Researcher: This site mixes charged side chains with exposed hydrophobic ones on a helical surface, so a binder has to cover the greasy parts without stranding a charge. The target is a four helix bundle protein from Bdellovibrio sp. 28-41-41, and the binder is a nanobody, numbered sequentially along its chain.

Target: MCGNLSSYHHSLFFKEQGVLRMKNLRSLELAKALYKQCKHQPVKGAIRDQLERASLSVCLNLAEGSAKDSTKDRRRFYVIALGSLREVQTIIDIENLPLMKEADVLGAHIYKLTRSLG

Starting nanobody: QVQLQESGGGLVQAGGSLKLSCTASGLTSSVKELGWFRQIARKKREFVASIILLVDITNYLDSVKGRFIISRDDAKNTLYLQMNSLKPEDTAVYYCAAALPVRPGYTVEDYDYWGQGTQVTVSS

Computed backbone of the complex, before any changes:
Amino acid sequence: MCGNLSSYHHSLFFKEQGVLRMKNLRSLELAKALYKQCKHQPVKGAIRDQLERASLSVCLNLAEGSAKDSTKDRRRFYVIALGSLREVQTIIDIENLPLMKEADVLGAHIYKLTRSLG
Amino acid sequence: QVQLQESGGGLVQAGGSLKLSCTASGLTSSVKELGWFRQIARKKREFVASIILLVDITNYLDSVKGRFIISRDDAKNTLYLQMNSLKPEDTAVYYCAAALPVRPGYTVEDYDYWGQGTQVTVSS
Repeated sequence: MCGNLSSYHHSLFFKEQGVLRMKNLRSLELAKALYKQCKHQPVKGAIRDQLERASLSVCLNLAEGSAKDSTKDRRRFYVIALGSLREVQTIIDIENLPLMKEADVLGAHIYKLTRSLG
Repeated sequence: QVQLQESGGGLVQAGGSLKLSCTASGLTSSVKELGWFRQIARKKREFVASIILLVDITNYLDSVKGRFIISRDDAKNTLYLQMNSLKPEDTAVYYCAAALPVRPGYTVEDYDYWGQGTQVTVSS
């Protein structure tokens, strides 16, 4: 009898249907790609360090948020990720790096995450 | 909910070395970054070094690169700062700090928990 499995799988089906999980996975994949691109940019010194830290922070906070059970905890980490992305965008602008469109797409995805569980 | 306690400060001659320790207790599994700040007399706390625990990535204030080494012992929940080639300008109260999430900045506002500080005095 699959009745208990069906009840449990309503929760798993939401995970397996993946709308929330696909959005989170897509945002993390975009963040990882942006981080890798940031590491290849011809910036040096303190700006390189900040660009790498801020872009890594986006990745880590998206991953942390996806692991949390409560909506409040998830949103908290996604908001931090969005703030870190704004720092990345600021550096992209100051240094005229060719990454602003990727960063903007990622920002739209993170923004949707901050609102989707509310 | 995270308590941090520094030790290992003291008086040292210029050119000497000290190793600071910071023992963490409480909800330490929530901590994602540990770091060291210092407060030179009458100045705001300034970043010295940090380590992002999951990925073991370190960063240093430029003036201490090559002289200071941040490290940790996860089994003891202890963060270290090996300070070599000390200069009188390194005289400060050194604070251990912990951040629950990794934030993009290296300011006091980017860290959630703080130790009480340990004095390091470097005489000329």

Modeller: The structures here are computer models, and every binding outcome is predicted from them rather than measured.

Researcher: In the nanobody's CDR3 loop, Arg103 hydrogen bonds through its backbone to target Arg53 and lies near the like charge of target Arg76. How would you categorise R103Q?

Modeller: Affinity-reducing, by prediction. The variant has no reliable placement on the target, so removing the possible repulsion brings no apparent benefit. The starting design remains the incumbent.

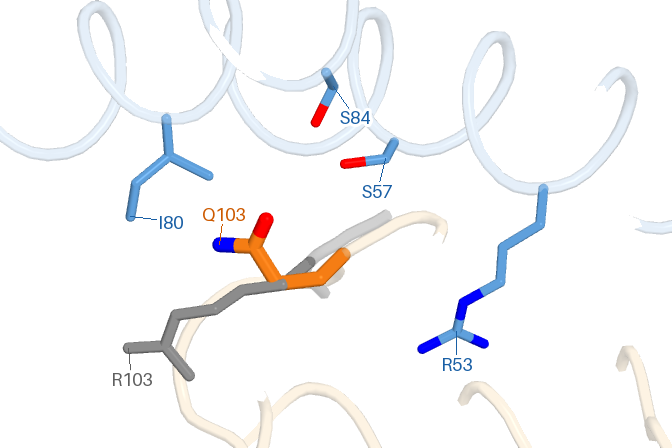
R103Q overlaid on the earlier pose near Arg53, Ser57, Ile80 and Ser84, with the old side chain gray, the new one orange and target residues blue. Dashes in these pictures mark polar contacts in a single prediction; the text counts only contacts that most of the models share.

Researcher: Is the nanobody a worse binder with R103V at that same position?

Modeller: Yes, it is predicted to bind worse, and its pose is uncertain. A short, branched hydrophobic side chain seems no substitute for arginine.

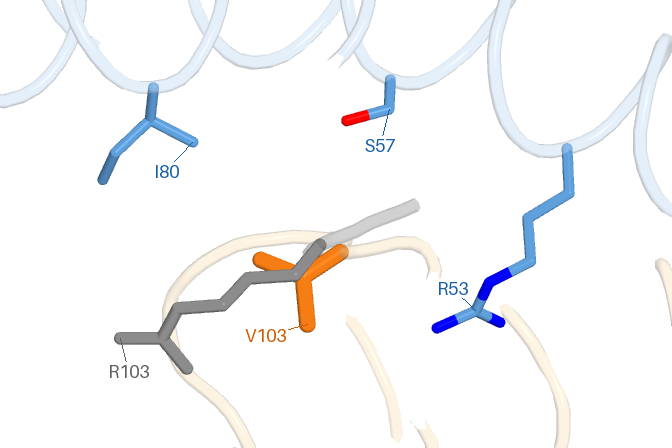
R103V beside target Arg53, Ser57 and Ile80.

Researcher: Pro101, also in CDR3, rests against target Phe77 and Ile80. Does binding survive P101E intact?

Modeller: No, it is expected to weaken, with no dependable pose. A carboxylate is probably costly to bury against those hydrophobic residues.

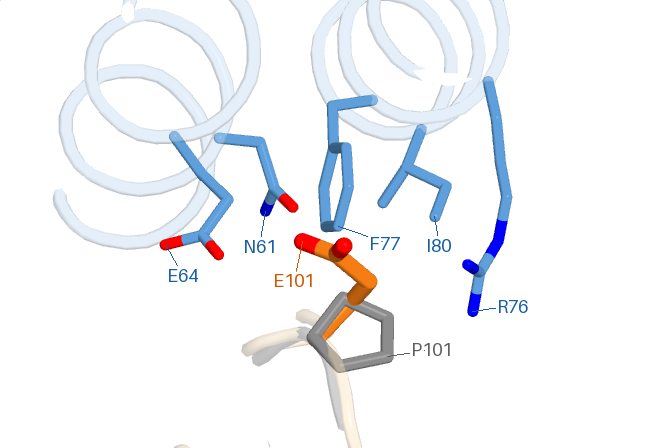
P101E overlaid on the earlier pose near target Asn61, Glu64, Arg76, Phe77 and Ile80.

Researcher: Thr107 in CDR3 makes no lasting contact with the target. What is the expected outcome of T107Y?

Modeller: Likely comparable to the incumbent, which stays. Tyrosine finds no steady partner either, although the pose shifts and Pro101 loses target Phe77.

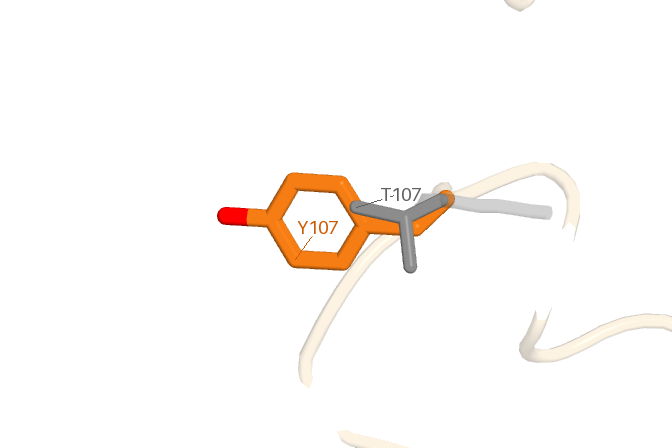
T107Y, with no target residue close enough to draw.

Researcher: Val55 in CDR2 only grazes target Leu56. Is V55T likely to harm binding?

Modeller: No, it is likely neutral, and it isn't kept. The grazing contact goes, the pose moves, and Pro104 loses its backbone hydrogen bond to target Arg53. Threonine's resemblance in shape to valine may explain the tolerance.

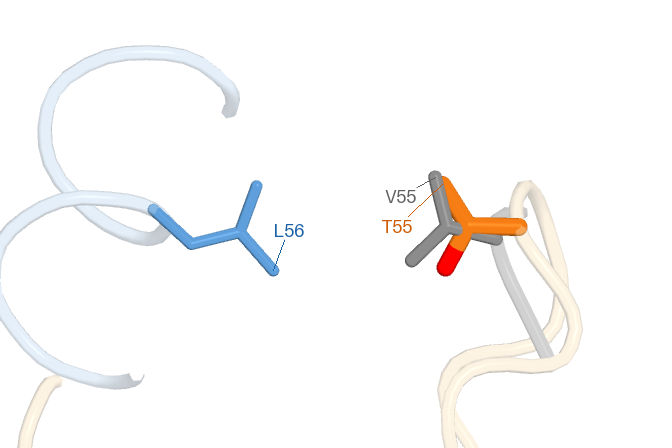
V55T beside target Leu56.

Researcher: Back to Arg103, with its backbone bond to target Arg53. Would R103N hurt the binder's grip?

Modeller: Yes, predicted binding weakens, and the model cannot place the variant with confidence. The shorter amide does not rescue what glutamine lost.

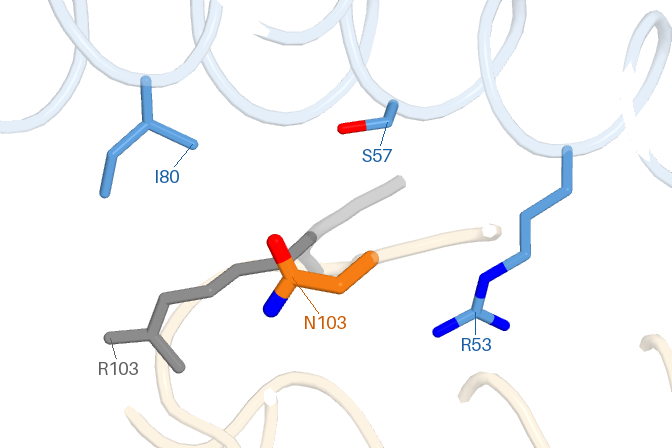
R103N overlaid on the earlier pose near target Arg53, Ser57 and Ile80.

Researcher: And how would you categorise R103L at that position?

Modeller: Affinity-reducing in the model, again without a trustworthy pose. Polar and hydrophobic replacements both fall short, which suggests that arginine's length or charge matters. Its contacts don't explain why, since any of these residues could offer a backbone bond.

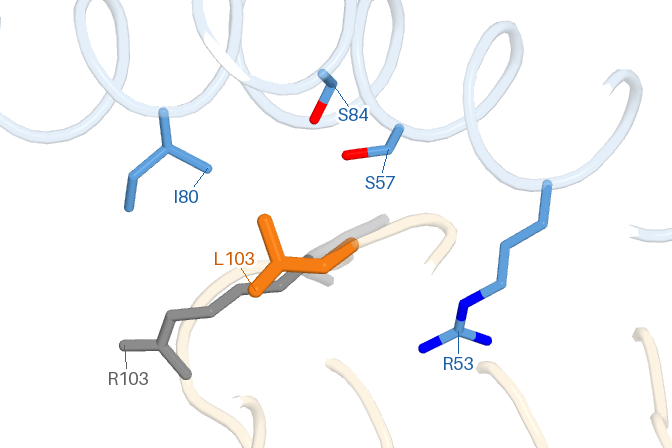
R103L overlaid on the earlier pose near target Arg53, Ser57, Ile80 and Ser84.

Researcher: Asn59 in CDR2 brushes target Asp49. Is the nanobody a worse binder after N59H?

Modeller: Yes, its computed binding is worse, and no clear pose emerges. The ring may be too bulky, though so faint an original contact offers little evidence.

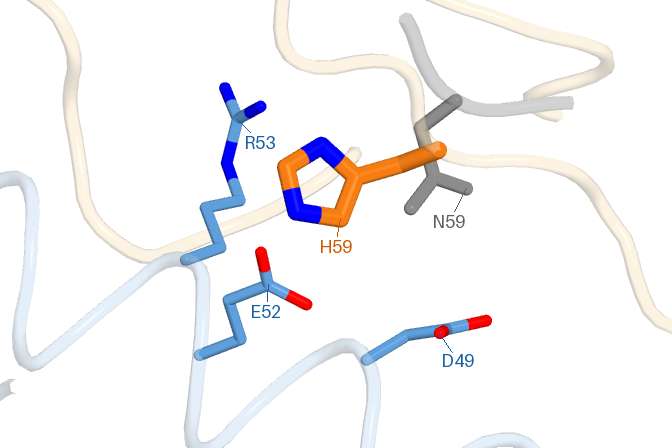
N59H near target Asp49, Glu52 and Arg53.

Researcher: Does binding survive V55P, which replaces the valine at the edge of target Leu56?

Modeller: No, it is predicted to weaken, and the placement becomes doubtful. Unlike threonine, proline restricts the backbone and removes its amide hydrogen, so it may distort CDR2.

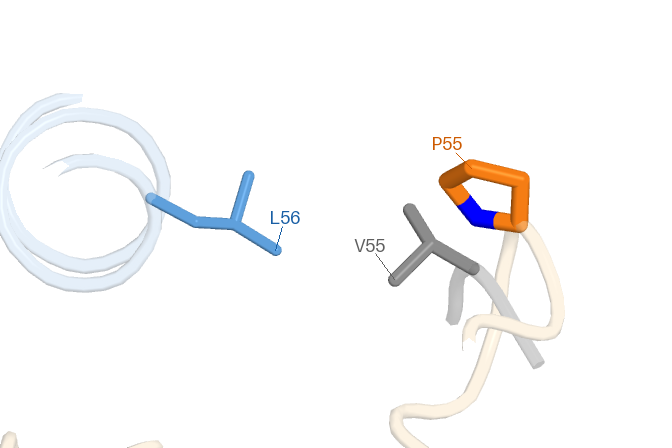
V55P beside target Leu56.

Researcher: Ile52 in CDR2 lightly touches target Arg53, Leu56 and Leu60. What outcome do you expect for I52L?

Modeller: Likely impaired relative to the incumbent, with no convincing pose. The two residues are isomers, so I infer that the position of the branch matters, perhaps for supporting the nanobody's own loops.

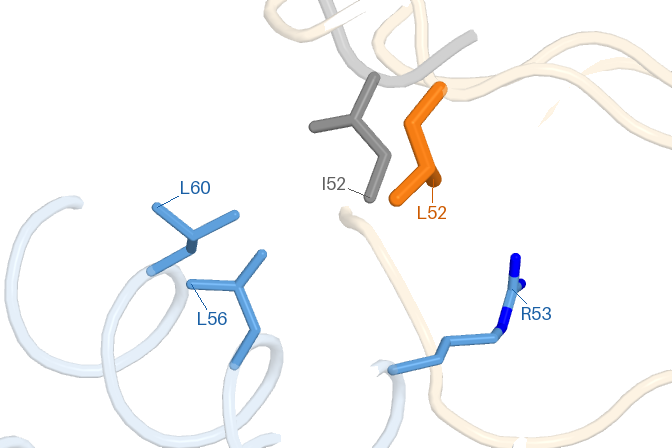
I52L near target Arg53, Leu56 and Leu60.

Researcher: Is N59L, at the asparagine bordering target Asp49, likely to be harmful?

Modeller: Yes, likely harmful, and the pose is unresolved. Taken with histidine, this suggests that a small polar residue suits this charged edge.

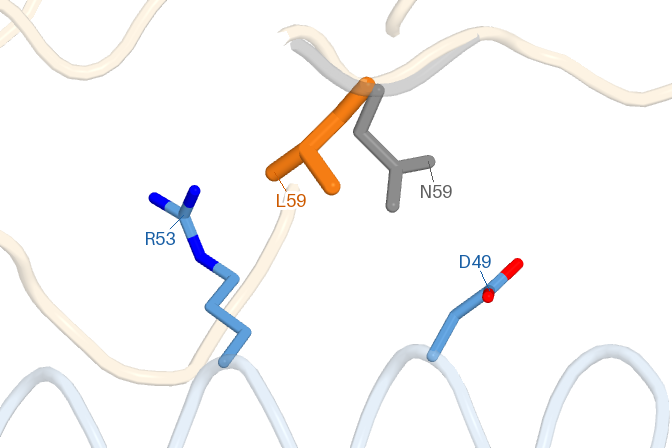
N59L overlaid on the earlier pose near target Asp49 and Arg53.

Researcher: Gly105 in CDR3 makes a backbone hydrogen bond to target Arg53. Would G105Q hurt the grip?

Modeller: Yes, binding is expected to weaken, and the variant has no well-defined placement. The loop may need glycine's backbone freedom, or may lack room for a side chain.

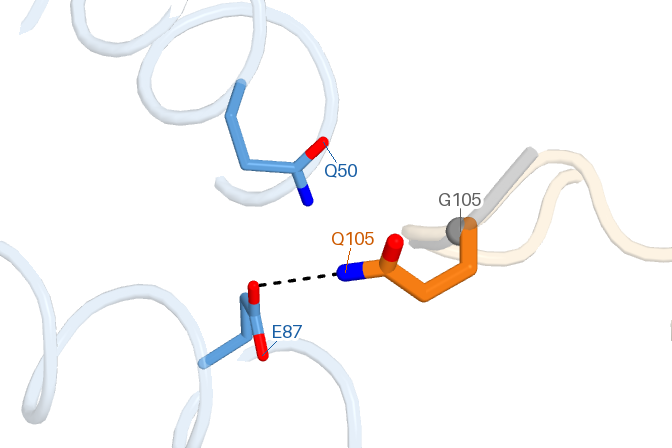
G105Q near target Gln50 and Glu87.

Researcher: Return to Pro101, against target Phe77 and Ile80. How would you categorise P101A?

Modeller: Strongly affinity-enhancing, by prediction, and it becomes the incumbent. Ala101 keeps Phe77 but leaves Ile80. The pose shifts, and Lys32 in CDR1 now lies against target Glu64, its salt-bridge partner, while Pro104 and Gly105 lose their backbone bonds to target Arg53. That exchange hardly explains so large a gain. Possibly alanine lets the loop settle better than proline does, without bringing glutamate's charge to a hydrophobic patch.

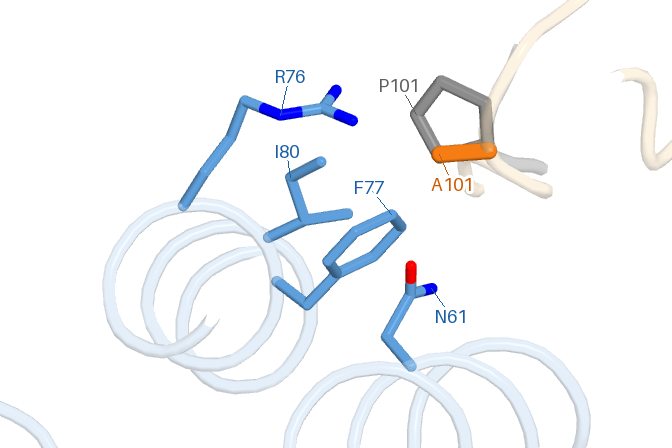
P101A near target Asn61, Arg76, Phe77 and Ile80.

Researcher: With Ala101 in place, Thr107 still has no steady target contact. Does T107Y make this incumbent a worse binder?

Modeller: No, it is predicted to bind about the same, and threonine stays. Tyr107 remains out of contact. Elsewhere, framework Lys65 gains a salt bridge to target Asp49, Arg103 meets target Ile80, and Pro104 regains its bond to target Arg53. Extra contacts need not mean better predicted binding.

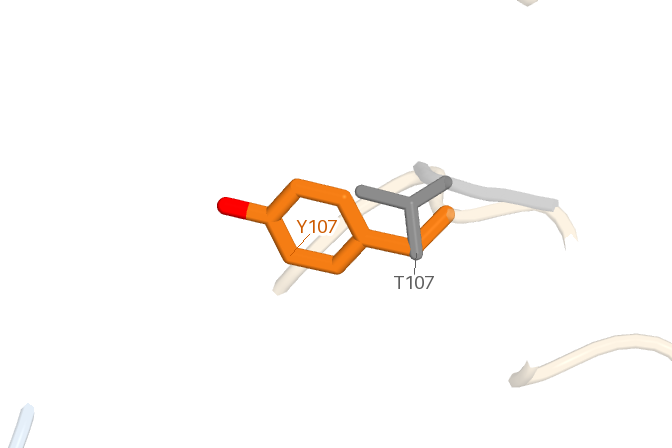
T107Y in the Ala101 design, with no target residue near enough to show.

Researcher: Val102 in CDR3 sits against target Leu60, and its backbone hydrogen bonds to target Ser57 and Asn61. Does binding survive V102H intact?

Modeller: No, predicted binding weakens sharply. Histidine touches Leu60 and Asn61, keeps the backbone bond to Asn61 and adds a hydrogen bond to target Glu64, but the pose shifts and the Ser57 bond disappears. The larger, polar ring probably pushes the backbone away from its close fit to the helix.

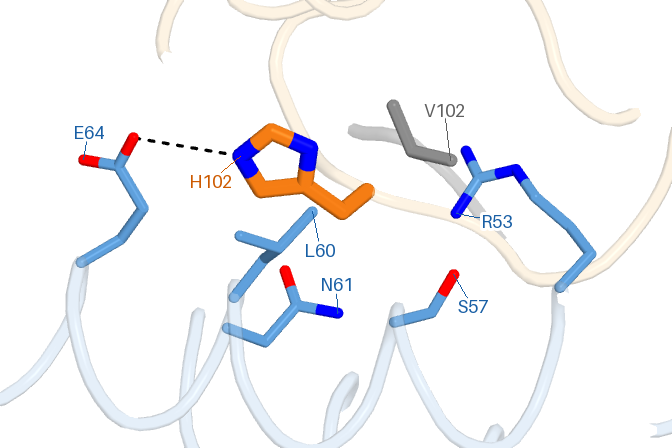
V102H among target Arg53, Ser57, Leu60, Asn61 and Glu64.

Researcher: Pro104 in CDR3 nestles against target Ala54, Ser84 and Glu87, with a backbone bond to target Gln50. What is the expected outcome of P104L?

Modeller: Likely much impaired relative to the incumbent. Leucine keeps Ala54 and Glu87 but loses Ser84, and its backbone bonds to target Arg53 instead of Gln50. Val102 gains contact with target Ser57, while Tyr106 stops leaning on Arg53. Proline's compact ring probably both fits this spot and holds the loop's turn.

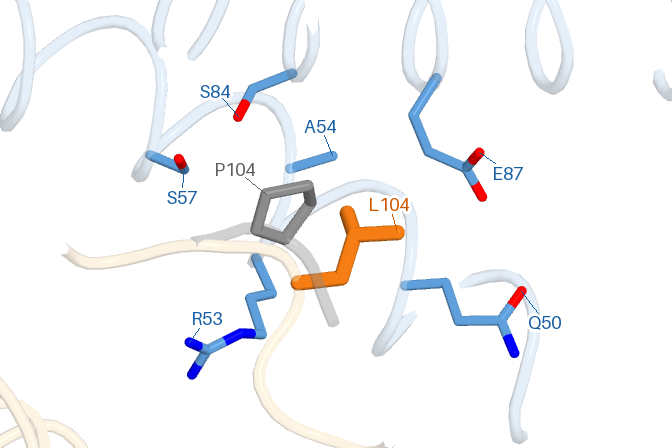
P104L among target Gln50, Arg53, Ala54, Ser57, Ser84 and Glu87.

Researcher: Tyr106 in CDR3 lies against target Arg53 and hydrogen bonds to it. Is Y106N likely to be harmful?

Modeller: No, likely beneficial, and it becomes the incumbent. Asparagine still touches Arg53, though without the hydrogen bond, and Pro104 recovers its backbone bond to that arginine. The smaller side chain may leave Arg53 better placed to meet the loop's backbone.

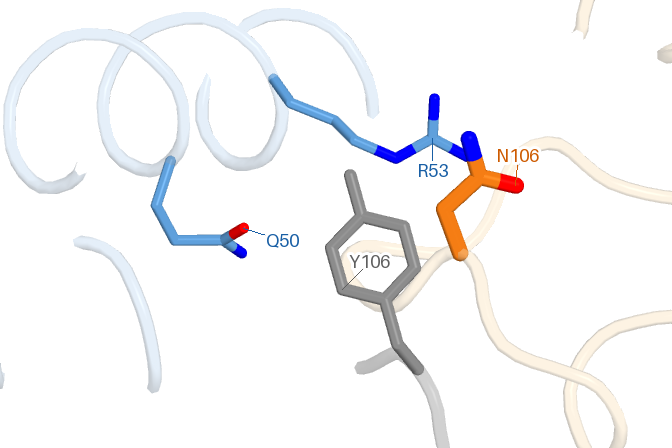
Y106N beside target Gln50 and Arg53.

Researcher: Which design is best overall?

Modeller: P101A+Y106N, which has a confidently modelled interface and is predicted to bind far better than the start.

Final nanobody: QVQLQESGGGLVQAGGSLKLSCTASGLTSSVKELGWFRQIARKKREFVASIILLVDITNYLDSVKGRFIISRDDAKNTLYLQMNSLKPEDTAVYYCAAALAVRPGNTVEDYDYWGQGTQVTVSS

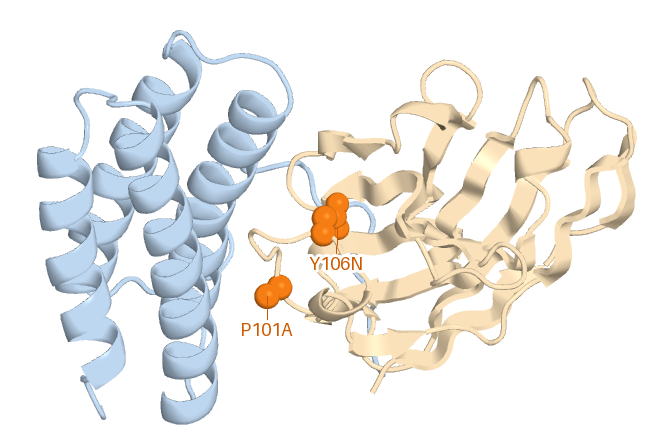
The final complex, with the target pale blue, the binder pale orange and the side chains that differ from the start as orange spheres.

Researcher: So what does this target want from a binder?

Modeller: The predictions favor a CDR3 that lays its backbone against the helices, with Val102 bonding to target Ser57 and Asn61, Arg103 to Arg53, and Pro104 to Gln50 and Arg53. Compact side chains do the packing: Ala101 on target Phe77, Val102 on Leu60, Pro104 on Ala54 and Ser84, and Asn106 on Arg53. CDR1 supplies complementary charges, pairing Lys32 with target Glu64 and Glu33 with Arg53, though no variant tests these.

They also favor keeping the nanobody's Arg103, Gly105, Ile52 and Asn59, while position 107 accepts threonine or tyrosine and position 55 accepts valine or threonine. The things to avoid are a negative charge at 101, bulkier residues at 102, 104 or 105, and proline at 55.